# Side-chain swaps in a minibinder against a BIG2 domain-containing protein

A single arginine supplies the only positive charge at a site otherwise made of two aspartates and many uncharged residues. The site belongs to the target, a BIG2 domain-containing protein from a Deltaproteobacteria bacterium, and the binder is a helical miniprotein of 91 residues. All structures and binding effects described here are computed, and none has been measured.

Target sequence: MVPTLLWLALSGLAGCGDNEPPAPDRIALAPSILRVAAGASLEVAASYVGVDHTLTAATDVTWSIGDAVIAMVTPGAAGHATIRGIDAGTTTVTVAGQGIADAFTVTVTGP

Starting binder sequence: SSEEELEELVYGMVRIAIRAMKEQARKGRRSRRREFRRVYRKAAELAGAGRESERAERIESLLEAIRRVGAEEAEREFREYRRRFLAAASR

Each design is made from, and compared with, the working design, meaning the best one so far. Swapped residues always belong to the binder. The starting binder has no reliably predicted position on the target.

## Design 1

Valine in place of Glu7 and glutamine in place of Arg15 are predicted to diminish binding. Both remove charges from helix 1, but neither version docks convincingly, so contacts offer no explanation.

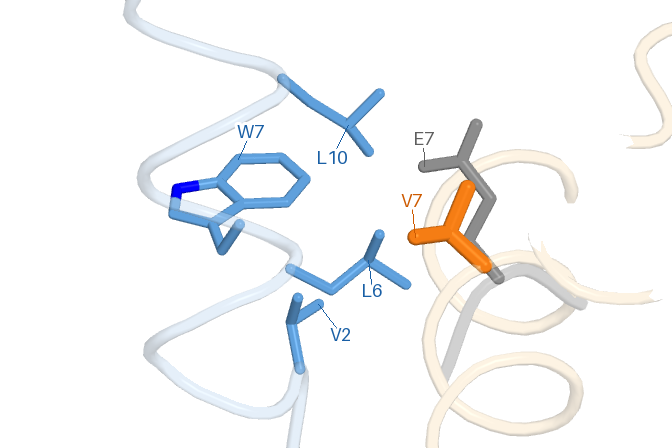
Valine (new, orange) in place of Glu7 (old, gray), with target Val2, Leu6, Trp7 and Leu10 (blue) and the old binder overlaid on the new pose. Each close-up shows one of several predicted models, with close polar atoms joined by dashes; the text counts only contacts that most of the models share.

## Design 2

With arginine in place of Tyr40 and alanine in place of Lys42, predicted binding diminishes. The swaps move a positive charge along helix 2, and the binder's placement stays uncertain.

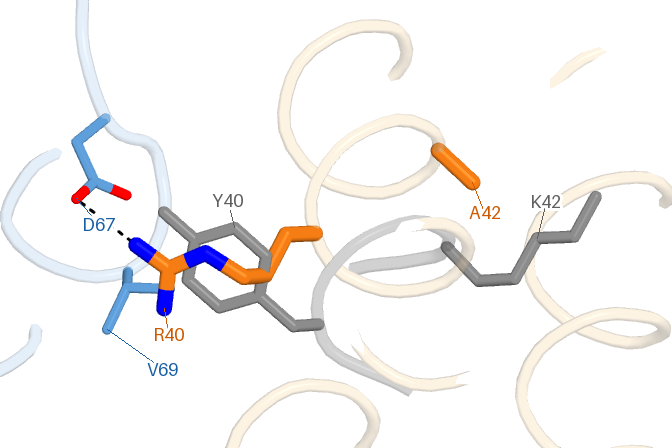
Arginine in place of Tyr40 and alanine in place of Lys42, with target Asp67 and Val69.

## Design 3

Tryptophan in place of Tyr11, paired with arginine in place of Glu57, is predicted to diminish binding. Helix 1 gains a larger ring and helix 3 a reversed charge, with no dependable contacts to interpret.

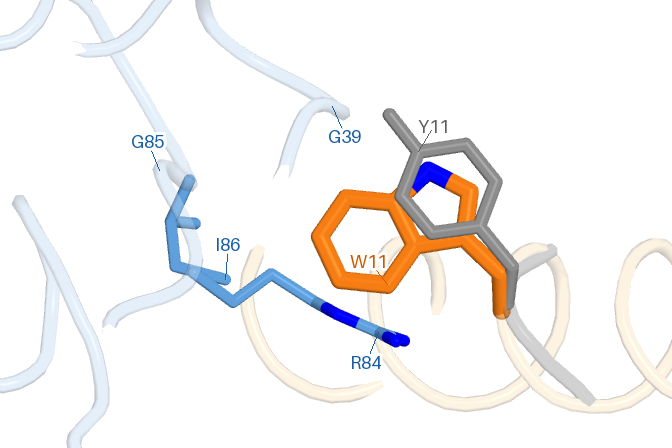
Tryptophan in place of Tyr11, with target Gly39, Arg84 and Ile86, the old binder overlaid on the new pose.

## Design 4

Tryptophan in place of Tyr11, on its own, is predicted to diminish binding. The larger ring alone does not settle the binder on the target, and the starting sequence remains the working design.

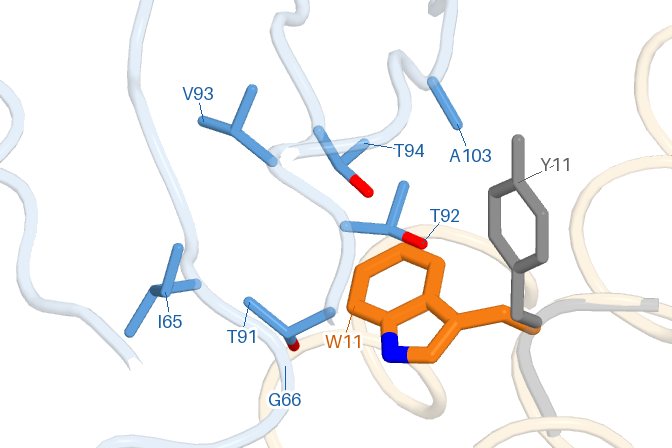
Tryptophan in place of Tyr11, with target Ile65, Thr92 and Val93, the old binder overlaid on the new pose.

## Design 5

Glycine in place of Arg29 and arginine in place of Tyr40 are predicted to boost binding greatly, and both are kept. A well-defined complex appears, in which Arg40 on helix 2 forms a salt bridge with target Asp67 and rests against target Val69. Gly29, in a loop, makes no lasting contact.

Arginine suits an acid beside a hydrophobic residue, having a charged tip on an aliphatic stem. Yet design 2 also carries Arg40, so the gain may depend on the more flexible loop or on retaining binder Lys42.

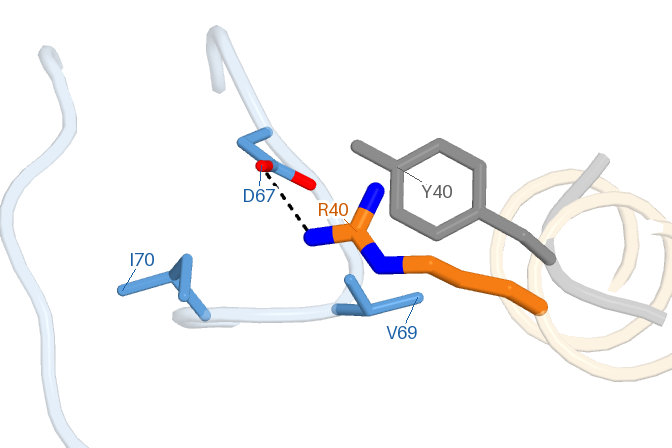
Arginine in place of Tyr40, with target Asp67, Val69 and Ile70.

## Design 6

Leucine in place of Glu7, glutamine in place of Glu8 and phenylalanine in place of Tyr11 are predicted to diminish binding sharply. Beforehand, Glu7 touches target Thr74 and Glu8 pairs with target Arg84. Tyr11 lies among target Met72, Arg84 and Ile86, hydrogen bonding to the target backbone at Gly39 and Gly85. Docking now becomes unreliable, plausibly because the acids and the hydroxyl disappear together.

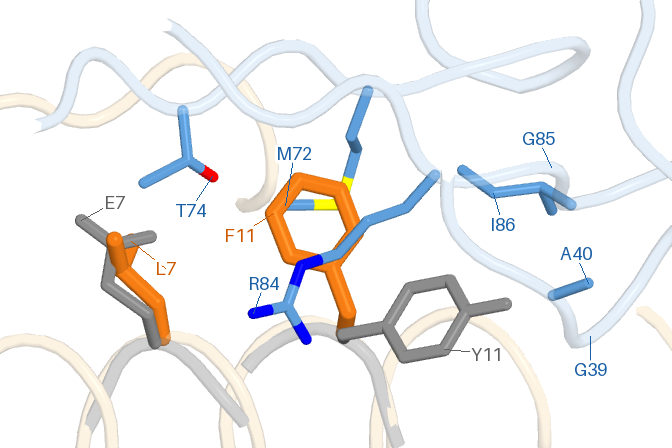
Phenylalanine in place of Tyr11 and leucine in place of Glu7, overlaid on the earlier pose, with target Met72, Thr74 and Arg84.

## Design 7

Threonine in place of Val10 and arginine in place of Lys22 greatly diminish predicted binding. On helix 1, Val10 grazes target Met72 and Lys22 forms a salt bridge with target Asp87, whereas the variant has no clear placement. Since arginine keeps the charge, side-chain shape or threonine's polarity may be responsible.

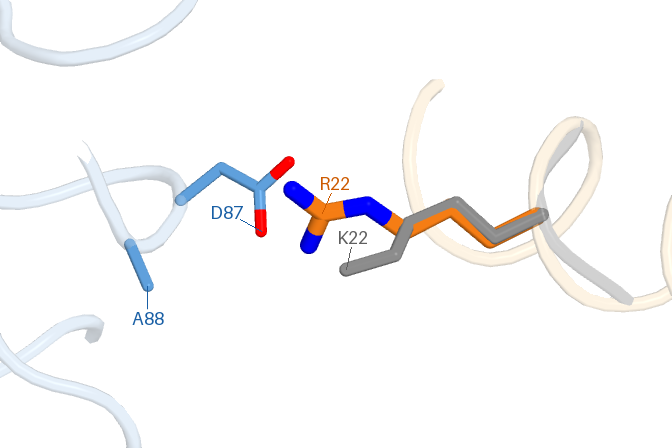
Arginine in place of Lys22, overlaid on the earlier pose, with target Asp87 and Ala88.

## Design 8

Arginine in place of Gly48 is predicted to boost binding and joins the working design. Where glycine makes no stable contact, arginine reaches from helix 2 to hydrogen bond with the backbone of target Ile65 and Gly66 and lie against target Ala68. Exposed backbone carbonyls are natural partners for arginine, which probably explains the gain.

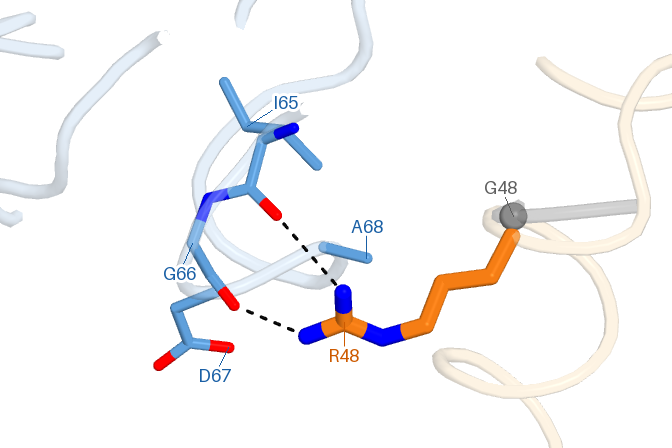
Arginine in place of Gly48, with target Ile65, Gly66 and Ala68.

## Design 9

With threonine in place of Ile18 and tryptophan in place of Arg40, predicted binding diminishes steeply. Ile18 on helix 1 covers target Val69 and Asp87, and Arg40 pairs with target Asp67. The variant lacks a trustworthy pose, perhaps because threonine is less hydrophobic and tryptophan cannot form the salt bridge.

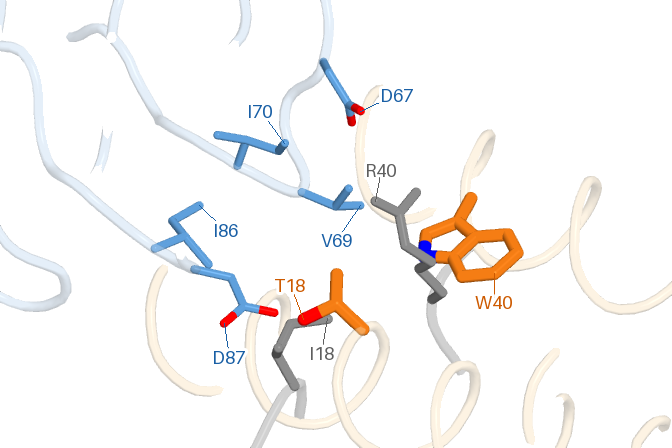
Tryptophan in place of Arg40 and threonine in place of Ile18, with target Asp67, Val69 and Asp87.

## Design 10

Asparagine in place of Arg15, histidine in place of Ala43 and isoleucine in place of Ala47 are predicted to diminish binding greatly. Arg15 lies along target Gly39 and Ile86, Ala43 brushes target Val69, and Ala47 fits against target Ala68 and Met72. No clear pose survives. The bulkier residues may crowd helix 2 away, while asparagine may be too short.

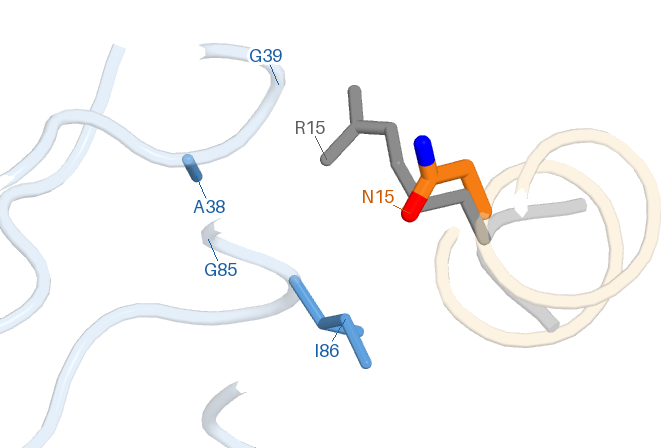
Asparagine in place of Arg15, overlaid on the earlier pose, with target Gly39 and Ile86.

## Design 11

Tyrosine in place of Val14, tryptophan in place of Arg40 and isoleucine in place of Arg48 sharply diminish predicted binding. Docking becomes uncertain. Neither arginine's polar bonds can be reproduced by its replacement, and tyrosine may be too large where Val14 meets target Ile86.

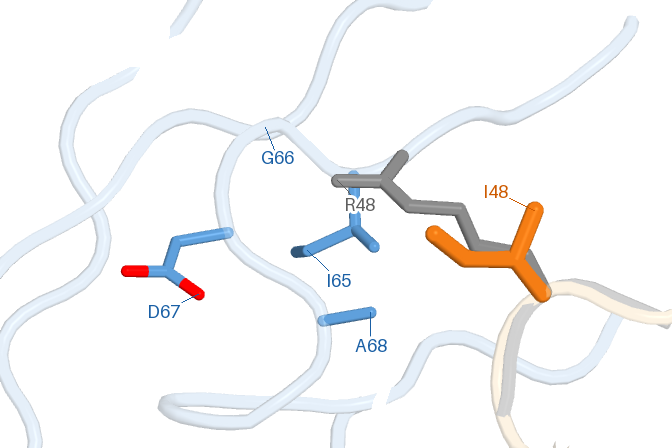
Isoleucine in place of Arg48, overlaid on the earlier pose, with target Ile65, Gly66 and Ala68.

## Design 12

Valine in place of Ile18 and arginine in place of Gly50 are predicted to boost binding, and both carry forward. Val18 retains the contacts with target Val69 and Asp87 and adds target Ile86. In a binder loop, Arg50 reaches target Pro75, where glycine has no steady partner. Either new contact could account for the gain.

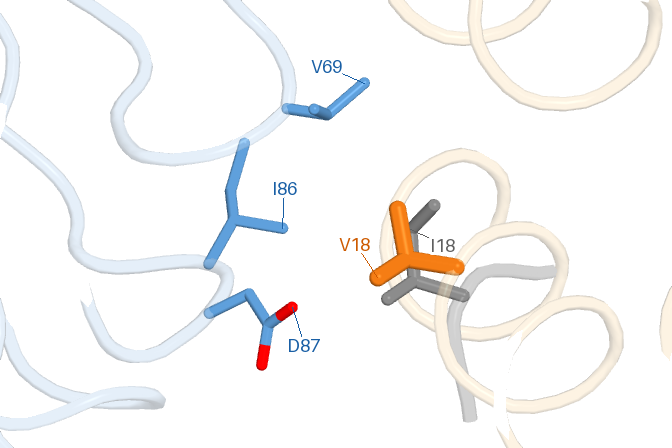
Valine in place of Ile18, with target Val69, Ile86 and Asp87.

## Design 13

Tryptophan in place of Tyr11, valine in place of Ile16 and leucine in place of Ile66 together boost predicted binding, giving a new working design. Trp11 keeps the backbone hydrogen bond to target Gly85 and the packing against target Gly39, Met72 and Arg84. It gains target Ala40 but gives up target Ile86 and the hydrogen bond to Gly39. Target Arg84 also switches its salt bridge from binder Glu8 to Glu7.

Positions 16 and 66 stay off the interface, though they may contribute indirectly. The contrast with design 4 suggests that tryptophan's value depends on the rest of the binder.

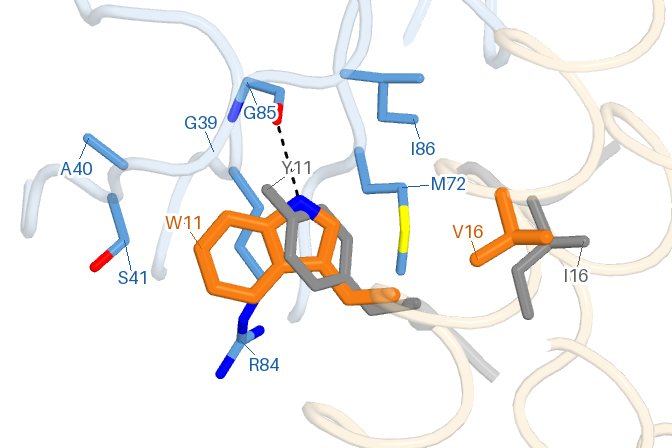
Tryptophan in place of Tyr11 and valine in place of Ile16, with target Gly39, Ala40, Met72 and Arg84.

## Design 14

Isoleucine in place of Glu7 and glutamate in place of Arg33 are predicted to diminish binding. Ile7 still touches target Thr74 but loses the salt bridge to target Arg84. That loss may matter, as may the charge reversal at position 33 on helix 2, although it has no steady target contact.

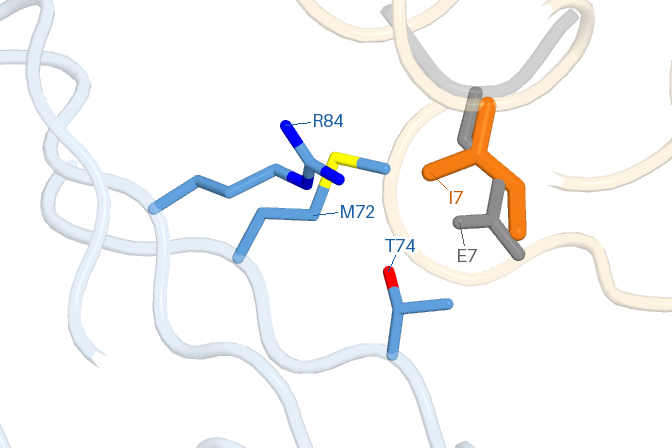
Isoleucine in place of Glu7, with target Met72, Thr74 and Arg84.

## Design 15

With histidine in place of Trp11 and glutamine in place of Arg15, predicted binding diminishes greatly. The original pair covers target Gly39, Ala40, Met72, Arg84 and Ile86. The smaller replacements probably cannot fill this surface, and the binder loses its defined position.

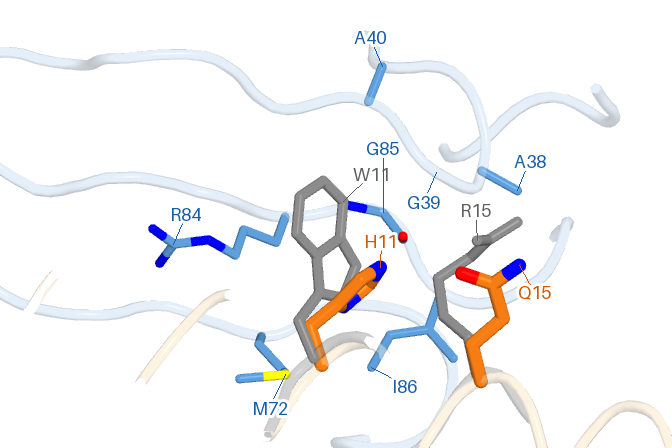
Histidine in place of Trp11 and glutamine in place of Arg15, overlaid on the earlier pose, with target Gly39, Met72 and Ile86.

## Design 16

Isoleucine in place of Val18 and serine in place of Arg40 are predicted to diminish binding severely. Both original residues touch target Val69, and the variant has no dependable pose. Earlier working designs accommodate Ile18, so the likelier cause is serine's inability to form the salt bridge with target Asp67.

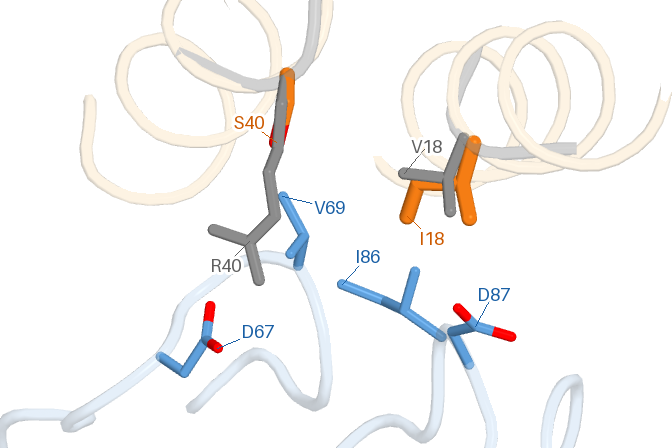
Isoleucine in place of Val18 and serine in place of Arg40, overlaid on the earlier pose, with target Asp67, Val69 and Ile86.

## Design 17

Isoleucine in place of Glu7, glutamate in place of Arg33 and leucine in place of Arg79 are predicted to boost binding, and all are kept. Ile7 stays against target Thr74 and replaces the salt bridge to target Arg84 with packing. Only Leu79 distinguishes this sequence from design 14, so it makes the difference in this setting. It sits on helix 4 without a steady target contact, which suggests an effect through the binder's own fold or charge.

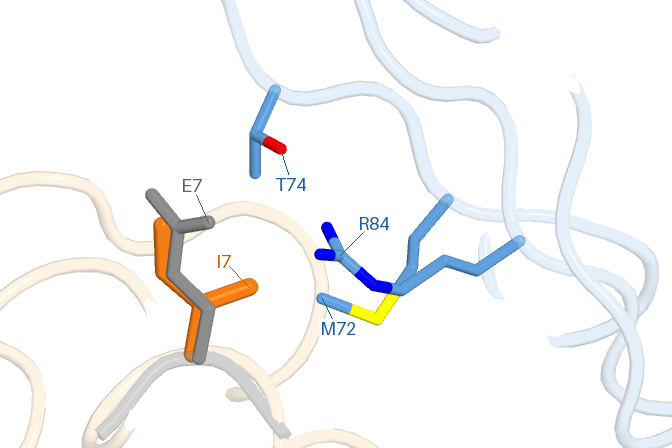
Isoleucine in place of Glu7, with target Met72, Thr74 and Arg84.

## Design 18

Aspartate in place of Trp11, arginine in place of Lys22 and methionine in place of Arg50 greatly diminish predicted binding. In the working design, Arg50 now hydrogen bonds to the backbone of target Trp63 and Val73, which methionine's side chain cannot replicate. Aspartate removes the ring against target Met72, and the partner of target Asp87 changes shape. Any of these could explain why docking becomes unreliable.

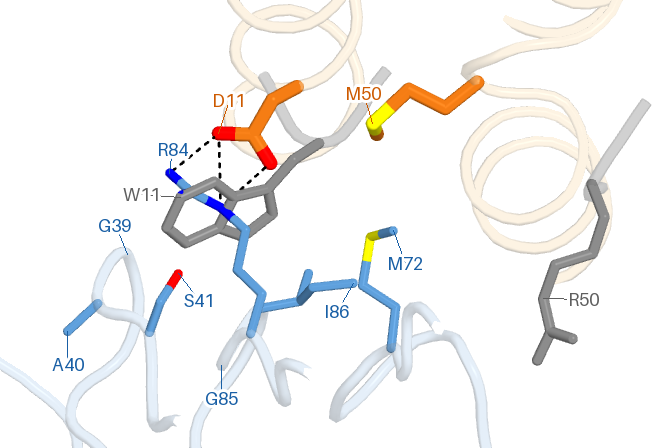
Aspartate in place of Trp11 and methionine in place of Arg50, with target Gly39, Met72 and Arg84.

## Design 19

Glutamate in place of Ile7 and phenylalanine in place of Arg50 are predicted to diminish binding sharply. Position 7 lets go of target Thr74 and Arg84. Phe50 touches target Thr74 but loses target Pro75 and arginine's backbone hydrogen bonds. Because earlier working designs tolerate Glu7, losing Arg50 seems the greater cost.

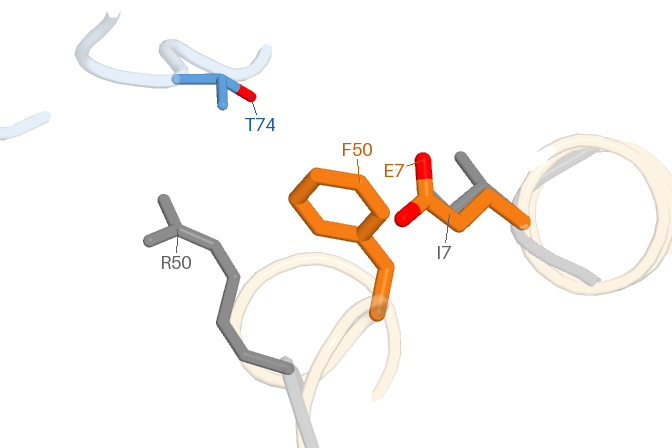
Phenylalanine in place of Arg50 and glutamate in place of Ile7, with target Thr74, the old binder overlaid on the new pose.

## What the target wants from a binder

Design 17 is the best overall, with a confidently modelled interface and far better predicted binding than the start.

Final binder sequence: SSEEELIELVWGMVRVAVRAMKEQARKGGRSREREFRRVRRKAAELARARRESERAERIESLLEALRRVGAEEAEREFLEYRRRFLAAASR

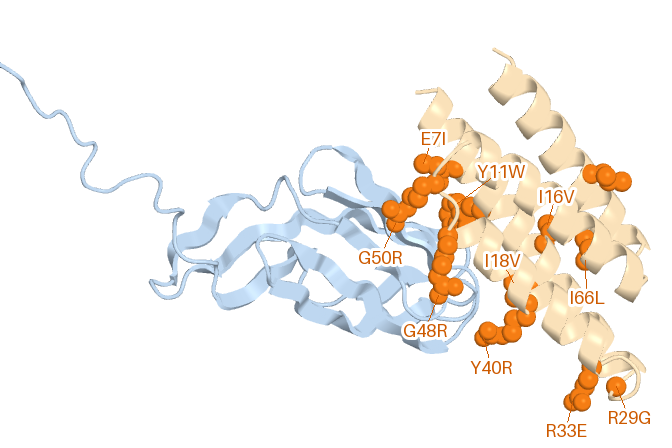
The whole final complex, with the target pale blue, the binder pale orange and side chains that differ from the start as orange spheres.

On helix 1, the predictions favor a large aromatic hydrogen-bond donor at position 11, lying against target Met72 and Arg84 and bonding to the backbone of target Gly85. Compact Val14 and Val18, with the long Arg15, cover target Ile86, while Ile7 meets target Thr74. Complementary charges flank this patch, with binder Glu8 again paired with target Arg84 and binder Lys22 with target Asp87.

On helix 2 and the following loop, they favor a small residue at position 47 and arginines at 40, 48 and 50. Arg40 pairs with target Asp67, and the other two bond to the target's backbone.

The predictions disfavor small polar residues at 11, shorter ones at 15, bulk at 14, 43 and 47, arginine at 22, and loss of the arginines at 40, 48 and 50. These cautions come from combined swaps, so each position's share remains uncertain.